# Designing a minibinder for a HEAT repeat protein

The target is a HEAT repeat domain-containing protein from Cyclobacteriaceae.

Target sequence: MQEETQKLFDKISDPKEKEAFYFADKLGKINTEEVRDKLIELVKGDNWEVAYLACRALSRTNFNKESLDAIFSVIHDRKNKNHQGAFVQILEEFDLSDSFVDIFKIYLFGNFKAETLAKVYLDTEEFELTPRTLRKATKHWNHYLHNPEDEGSVAIKKAEVEPMLEEIKALFEEE

Starting binder sequence: SNLSPEEKAAKLAEAFRLPFKEQDTGEPVTEEEIATIKELIALLAKEGVIDAGAVARFNHHVKKLEKKVEERKQ

Backbone model:
């Protein structure tokens, strides 16, 4: 790791740094696998503020899939539920076209802020949908129906999810 | 009440600030803030900023906030 690059990592890890977003953006623009892997390590670390800055930096790289894999793993981990909304917010910086199932899971299982943001993504993003996408989403929907943590939400989400899944199913019925 | 797109976005942002207060700050939402949230939900629905599904989800969350307020009184 070059000394100049390490100084950028030191800046985003410093809780007293007032321009952390500027340094995160510079760090992401380096756009190398070495920097990517270190950023992913920080995303998965125990300091949620540094993890958030690392997500910001990853959004400036060309490593969209690798970045999203790491970010979704953090979002779906129950230990991070209190900060889930911040990580879901940063998803707007990424290409979500292949992320329908992950965002659908956030809508079903996330806290109120995460659920709210996820529904906006479900309504506004253009997803690449396949029969496998539908099968995976249906599996998670069935799991939610049989294991609701909030029974009061079931009828509400059913009214939104069932038409959504039927529309996706219709895309594949021309055969 | 014809709100501009910018005014609708600002009211939506304010409506989200109060329900997220506990998640963002750790401070509980008060009864007065819950009343404000209800008024903003009704306004956003009337102006077409949020759909019926969003109204239902937000009202359900309001009921959960009300339950927390009642539990704090005990």
């Amino acid at each position: 790791m070059q000394e100049e690059t390490q100084k950028l990592f030191d800046k985003i890890s410093d809780p007293k740094e007032k321009e952390a977003f500027y340094f995160a953006d510079k760090l992401g623009k380096i756009n190398t696998e070495e920097v990517r892997d270190k950023l992913i390590e920080l995303v998965k670390g125990d300091n949620w503020e540094v993890a958030y800055l690392a997500c910001r930096a990853l959004s400036r790289t060309n490593f969209n899939k690798e970045s999203l894999d790491a970010i979704f793993s953090v979002i779906h981990d129950r230990k991070n539920k209190n900060h889930q909304g911040a990580f879901v917010q940063i998803l707007e910086e990424f290409d979500l076209s292949d992320s329908f199932v992950d965002i659908f899971k956030i809508y079903l299982f996330g806290n109120f802020k995460a659920e709210t943001l996820a529904k906006v993504y479900l309504d506004t993003e253009e997803f690449e949908l396949t029969p496998r996408t539908l099968r995976k989403a249906t599996k998670h929907w069935n799991h939610y129906l049989h294991n609701p943590e909030d029974e009061g939400s079931v009828a509400i989400k059913k009214a939104e999810v069932e038409p959504m899944l039927e529309e996706i199913k219709a895309l594949f019925e021309e055969e | 009440s014809n709100l501009s797109p910018e005014e609708k976005a600002a009211k939506l942002a304010e409506a989200f600030r109060l329900p997220f207060k506990e998640q963002d700050t750790g401070e509980p939402v008060t009864e007065e803030e819950i009343a404000t949230i209800k008024e903003l939900i009704a306004l956003l629905a009337k102006e077409g900023v949020i759909d019926a599904g969003a109204v239902a989800r937000f009202n359900h969350h309001v009921k959960k906030l009300e339950k927390k307020v009642e539990e704090r009184k005990q």

All structures and changes in binding described here are predicted by a computational model, not measured.

1. We begin with F16E, in the binder's first helix, where F16 makes no steady contact with the target. In terms of predicted binding, this is a step backward, so the starting sequence remains our working design. E16 finds no partner either, while binder R57 loses its salt bridge to target E115 and binder F58 loses contact with target T116. The effect seems to be indirect.

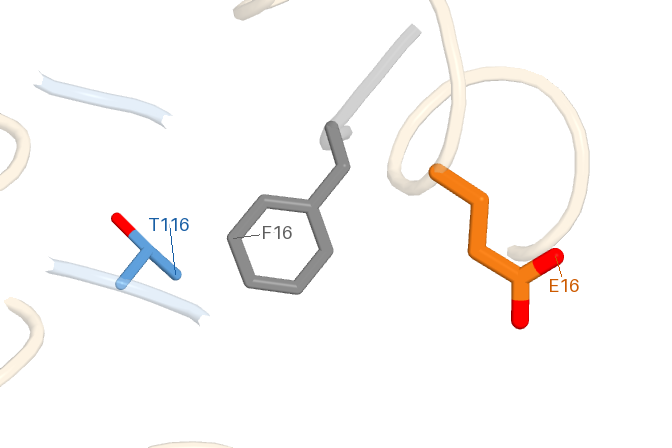
F16E near target T116, with the old side chain in gray, the new one in orange and the target in blue. These views use one predicted model apiece and draw its polar contacts as dashes; a bond that most other predictions lack is treated as absent in the text.

2. In E33D/H60F, binder E33 lies in the second helix without a steady target contact. H60, in the third, hydrogen-bonds to target D150 and packs against D150, G152, S153 and I156. The predicted interface is far worse than that of the working design, and we keep neither edit. The model cannot place the variant reliably, so we have no contacts with which to apportion blame.

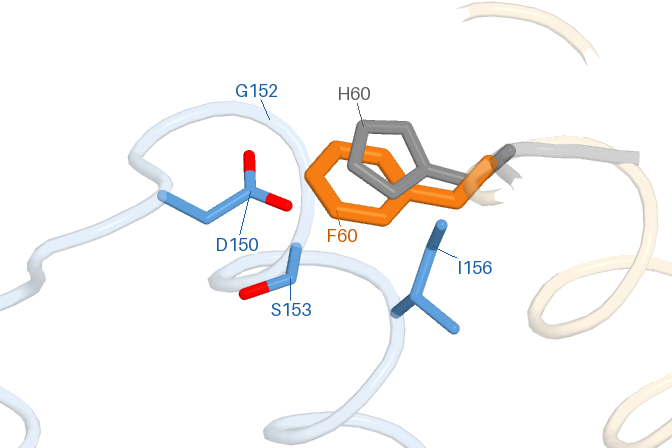
H60F overlaid on the earlier design's pose, beside target D150, G152, S153 and I156.

3. Next is F20K/R57H. F20, in the binder's first helix, rests against target F112, K113 and T116. R57, in the third, forms salt bridges to target E115 and E160 and lies along the like-charged K119. Of the two designs, the working design is by far the better predicted binder. The variant has no dependable pose. Losing either an aromatic surface or a long, positive side chain could be responsible.

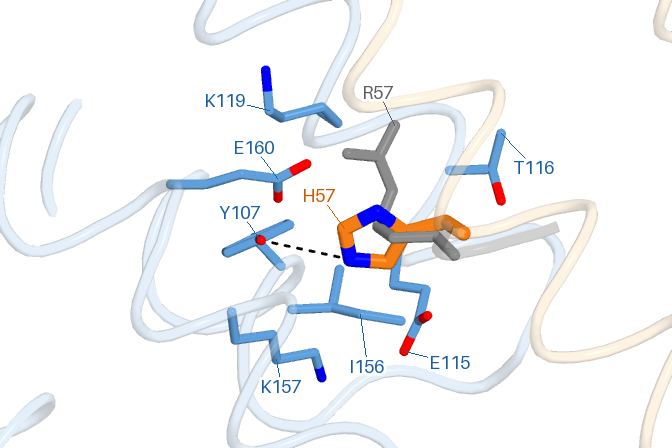
R57H among target Y107, E115, T116, K119, I156, K157 and E160.

4. Q23E/H60F changes Q23, which touches target N111 from the binder's first helix, and H60, the hydrogen-bond partner of target D150. With these edits we see tighter predicted binding, and the variant becomes the working design. E23 hydrogen-bonds to target N111 and the G85 backbone and packs against N82, H83 and K113. F60 loses the hydrogen bond but keeps all four packing partners. Elsewhere, binder F16 reaches target V120, and binder R57 loses its bridge to E115. A carboxylate accepts hydrogen bonds well and should suit the nearby lysine, though neither edit is tested alone.

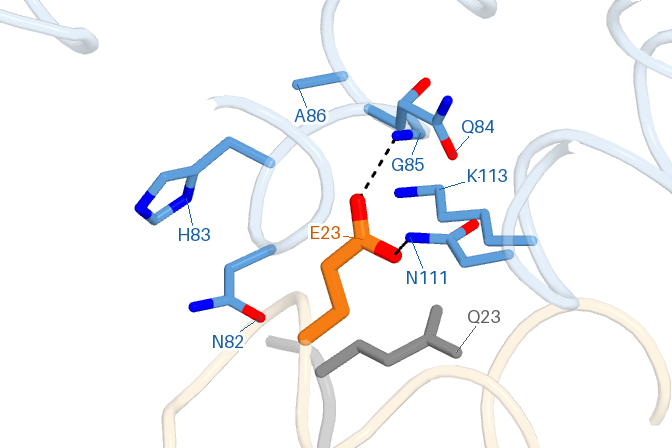
Q23E with target N82, H83, Q84, G85, A86, N111 and K113.

5. F20D/R57W replaces the binder ring lying on target F112, K113 and T116, along with the arginine paired with target E160. The combination likely disfavors complex formation strongly, and we set it aside. No reliable pose emerges. Aspartate is a poor substitute for nonpolar packing, and tryptophan cannot form a salt bridge, so either may contribute.

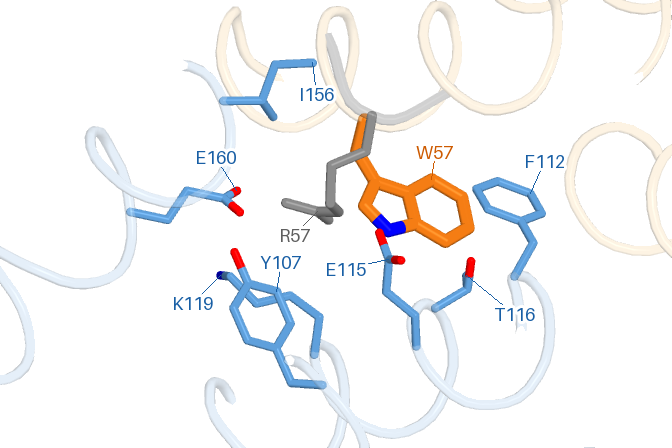
R57W superimposed on the earlier design's pose, near target Y107, F112, E115, T116, K119, I156 and E160.

6. E23R/F60M alters binder E23, hydrogen-bonded to target G85 and N111, and binder F60, which covers the patch from target D150 to I156. For predicted binding, this is a large step back from the working design. The model settles on no convincing arrangement. Arginine would bring positive charge toward target K113, and methionine trades a flat ring for a flexible chain, but we cannot separate the two effects.

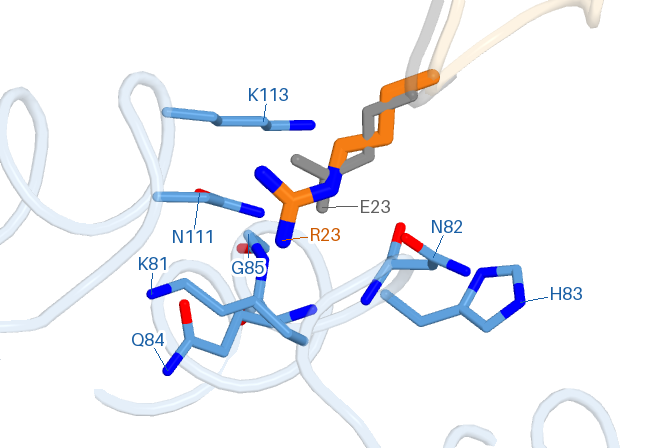
E23R overlaid on the earlier design's pose, with target K81 through G85, N111 and K113.

7. F16L/F20L changes two rings in the binder's first helix. F16 now touches target T116 and V120, and F20 touches F112, K113 and T116. The modelled interface is much poorer than the working design's, so both phenylalanines stay. The variant cannot be positioned with confidence. Leucine preserves hydrophobicity, which suggests that size or shape matters at one or both sites.

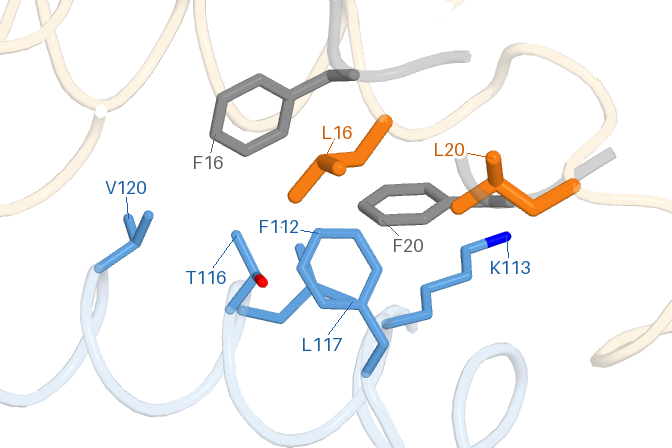
F16L and F20L beside target F112, K113, T116, L117 and V120.

8. Now we take F20K alone, replacing the binder's contact with target F112, K113 and T116. Between this variant and the working design, the prediction heavily favors the working design. There is no trustworthy pose, and this time a single edit is responsible. Lysine probably fails to replace the ring's packing and may also be repelled by K113.

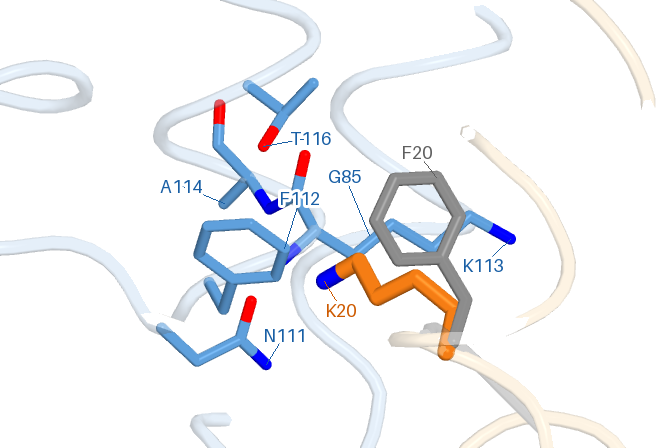
F20K laid onto the earlier design's pose, near target G85, N111, F112, K113, A114 and T116.

9. P19L changes a proline in the binder's first helix that touches target F112. On introducing it, we see tighter predicted binding, and we carry it forward in the working design. L19 still packs against F112. Binder E23 gains a hydrogen bond to the target Q84 backbone while losing H83, and binder F16 loses target V120. Leucine may fit the aromatic ring better, and it restores a backbone NH that could steady the helix.

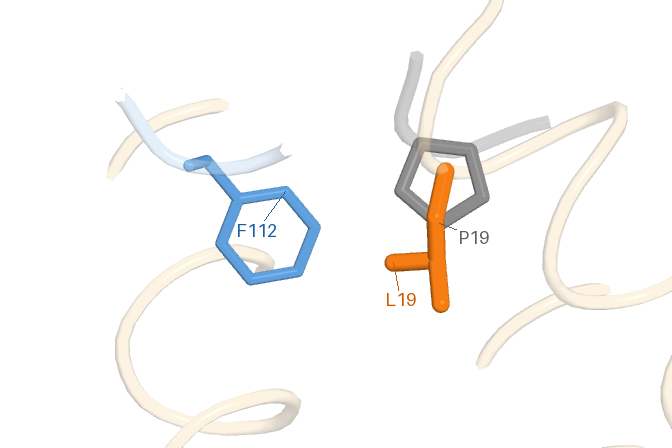
P19L next to target F112.

10. L19V/K64L edits the binder leucine on target F112 and, in the third helix, the lysine that forms a salt bridge with target D150. The pair likely makes complex formation much less favorable, and it is dropped. The variant's placement is uncertain. Valine has less reach and is less suited to helices, while leucine at 64 cannot pair with D150. Either could explain the loss.

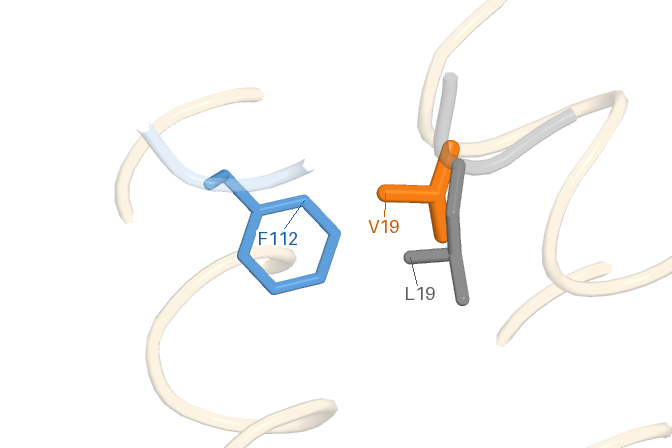
L19V overlaid on the earlier design's pose, beside target F112.

11. E23S shortens the binder side chain that hydrogen-bonds to target N111 and the backbone of Q84 and G85, and touches N82 and K113. In predicted binding, it falls far behind the working design. No reliable pose is found. Serine is polar, but it is uncharged and probably too short to span these partners, so this single edit points to E23 as an anchor.

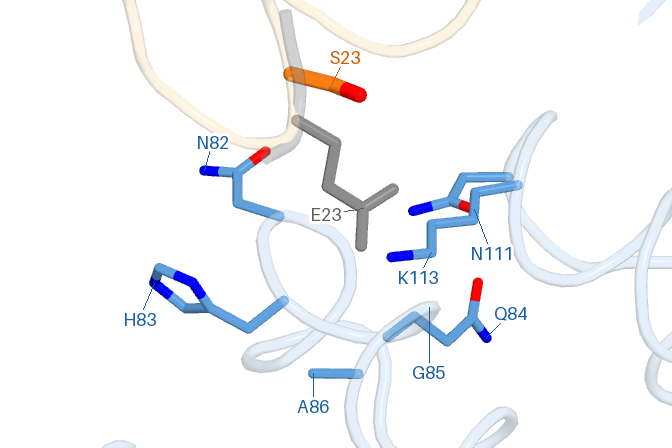
E23S superimposed on the earlier design's pose, with target N82 through A86, N111 and K113.

12. R57D/F60H alters two residues in the binder's third helix: R57, paired with target E160, and F60, packed on D150, G152, S153 and I156. The interface is likely worse than that of the working design, which we retain. D57 loses the salt bridge and sits near the like-charged target E115. H60 recovers its hydrogen bond to D150 but lacks the S153 contact. Repulsion at 57 is a plausible cause, though it is not isolated.

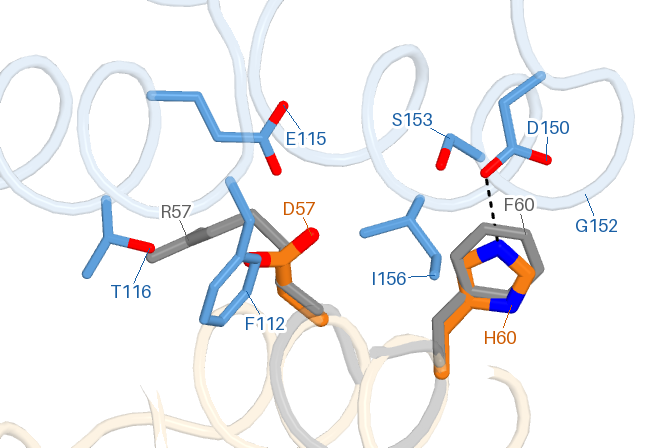
R57D and F60H with target F112, E115, T116, D150, G152, S153 and I156.

13. F16H replaces a binder ring whose only partner is now target T116. Neither design is clearly the better predicted binder, so the working design keeps F16. H16 only grazes T116, while binder E23 regains target H83 and binder R57 touches E115 again. Position 16 appears peripheral, able to take a more polar ring even though glutamate fared worse earlier.

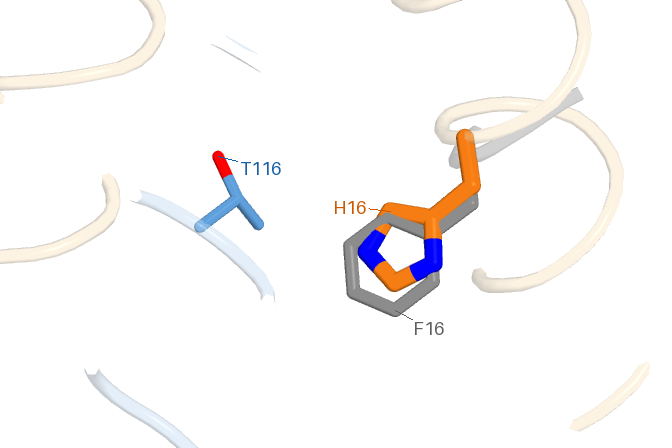
F16H beside target T116.

14. F20Y/E23Y puts tyrosine at two binder sites: the ring against target F112, K113 and T116, and the glutamate bonded to Q84, G85 and N111. With these edits we expect much looser binding, and we keep neither. The model offers no dependable pose. The added hydroxyl may crowd position 20, or the bulky, neutral ring at 23 may disrupt the hydrogen bonds.

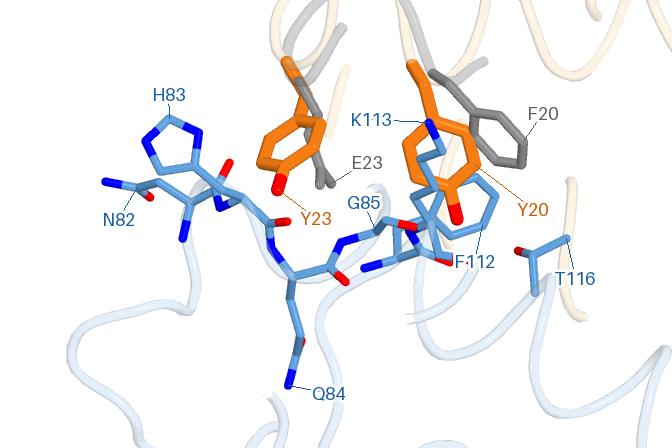
F20Y and E23Y overlaid on the earlier design's pose, with target N82 through G85, F112, K113 and T116.

15. H61I changes a histidine in the binder's third helix that leans on target F112. The edit likely disfavors complex formation by a wide margin, so H61 stays. Without a reliable pose we can only infer that a flat ring suits F112 from this side better than a branched aliphatic group does.

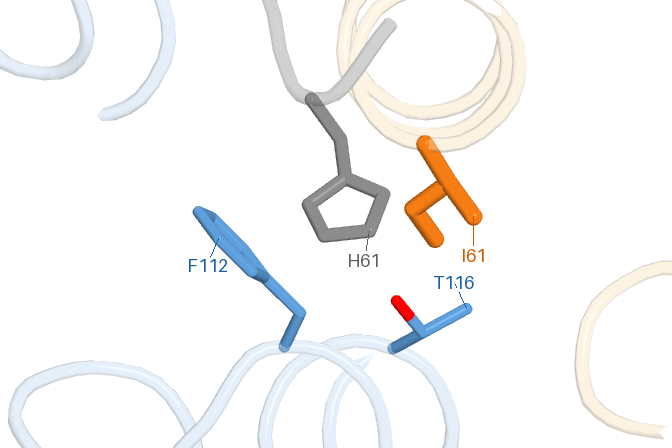
H61I near target F112 and T116.

16. F20L/K64R makes two conservative swaps, at the binder ring on target F112, K113 and T116 and at the lysine paired with target D150. In terms of predicted binding, it is a large setback from the working design. R64 preserves the salt bridge, but L20 no longer reaches T116. Binder E23 also loses target N82 and its bond to the Q84 backbone. This casts suspicion on the smaller side chain at 20, without clearing K64R.

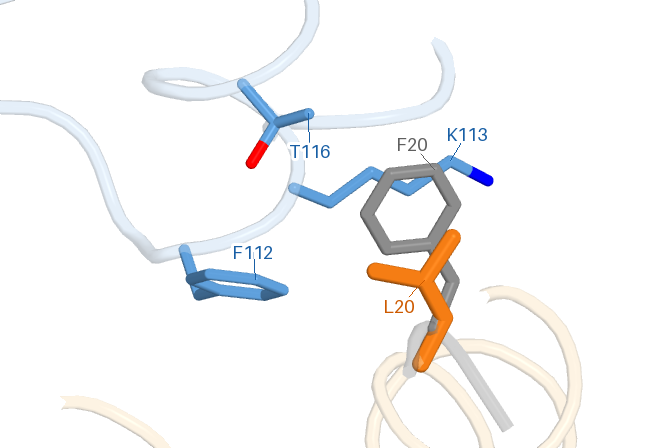
F20L against target F112, K113 and T116.

17. L19Y enlarges the binder residue packed against target F112. Its predicted interface is far worse than the working design's, and we retain leucine. Y19 scarcely meets F112, and binder E23 loses its bond to the target Q84 backbone. Binder D51 also moves away from the like-charged target D123 and E160, hinting that a poorly fitting tyrosine shifts the whole binder.

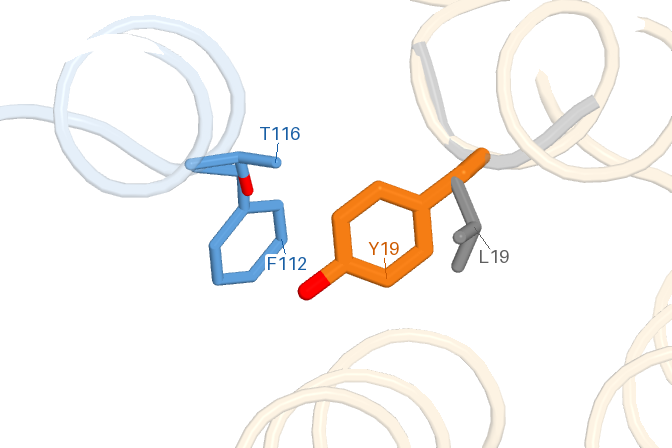
L19Y beside target F112 and T116.

The best design overall is variant 9, which carries P19L/Q23E/H60F. Its interface is modelled with confidence, and it is predicted to bind far better than the starting design.

Final binder sequence: SNLSPEEKAAKLAEAFRLLFKEEDTGEPVTEEEIATIKELIALLAKEGVIDAGAVARFNFHVKKLEKKVEERKQ

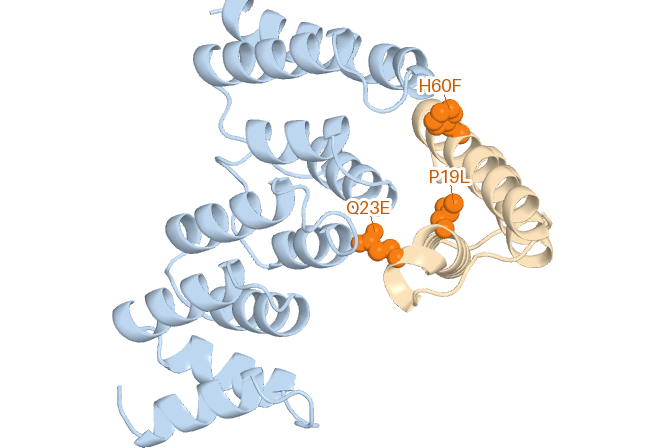
The final complex, with the target in pale blue, the binder in pale orange and side chains that differ from the start as orange spheres.

The predictions favor a binder that surrounds target F112 with well-fitted side chains: L19 and F20 from the first helix, and F58 and H61 from the third. Shape seems to matter as much as hydrophobicity, since tyrosine at 19 and isoleucine at 61 both fare badly, as does every variant that replaces F20. Beside this cluster, they favor glutamate at 23, which reaches target N111 and the Q84 and G85 backbone. Binder D24, never edited, adds a salt bridge to target K113.

Along the third helix, the favored design has F60 on the patch from target D150 to I156, with positive side chains at 57 and 64 paired with target E160 and D150. The evidence is weaker here, because these positions change only in paired edits. Position 16 is more forgiving and accepts histidine. The predictions argue against acidic residues at 16 or 57, a charge at 20, and a short, bulky or positive replacement for E23.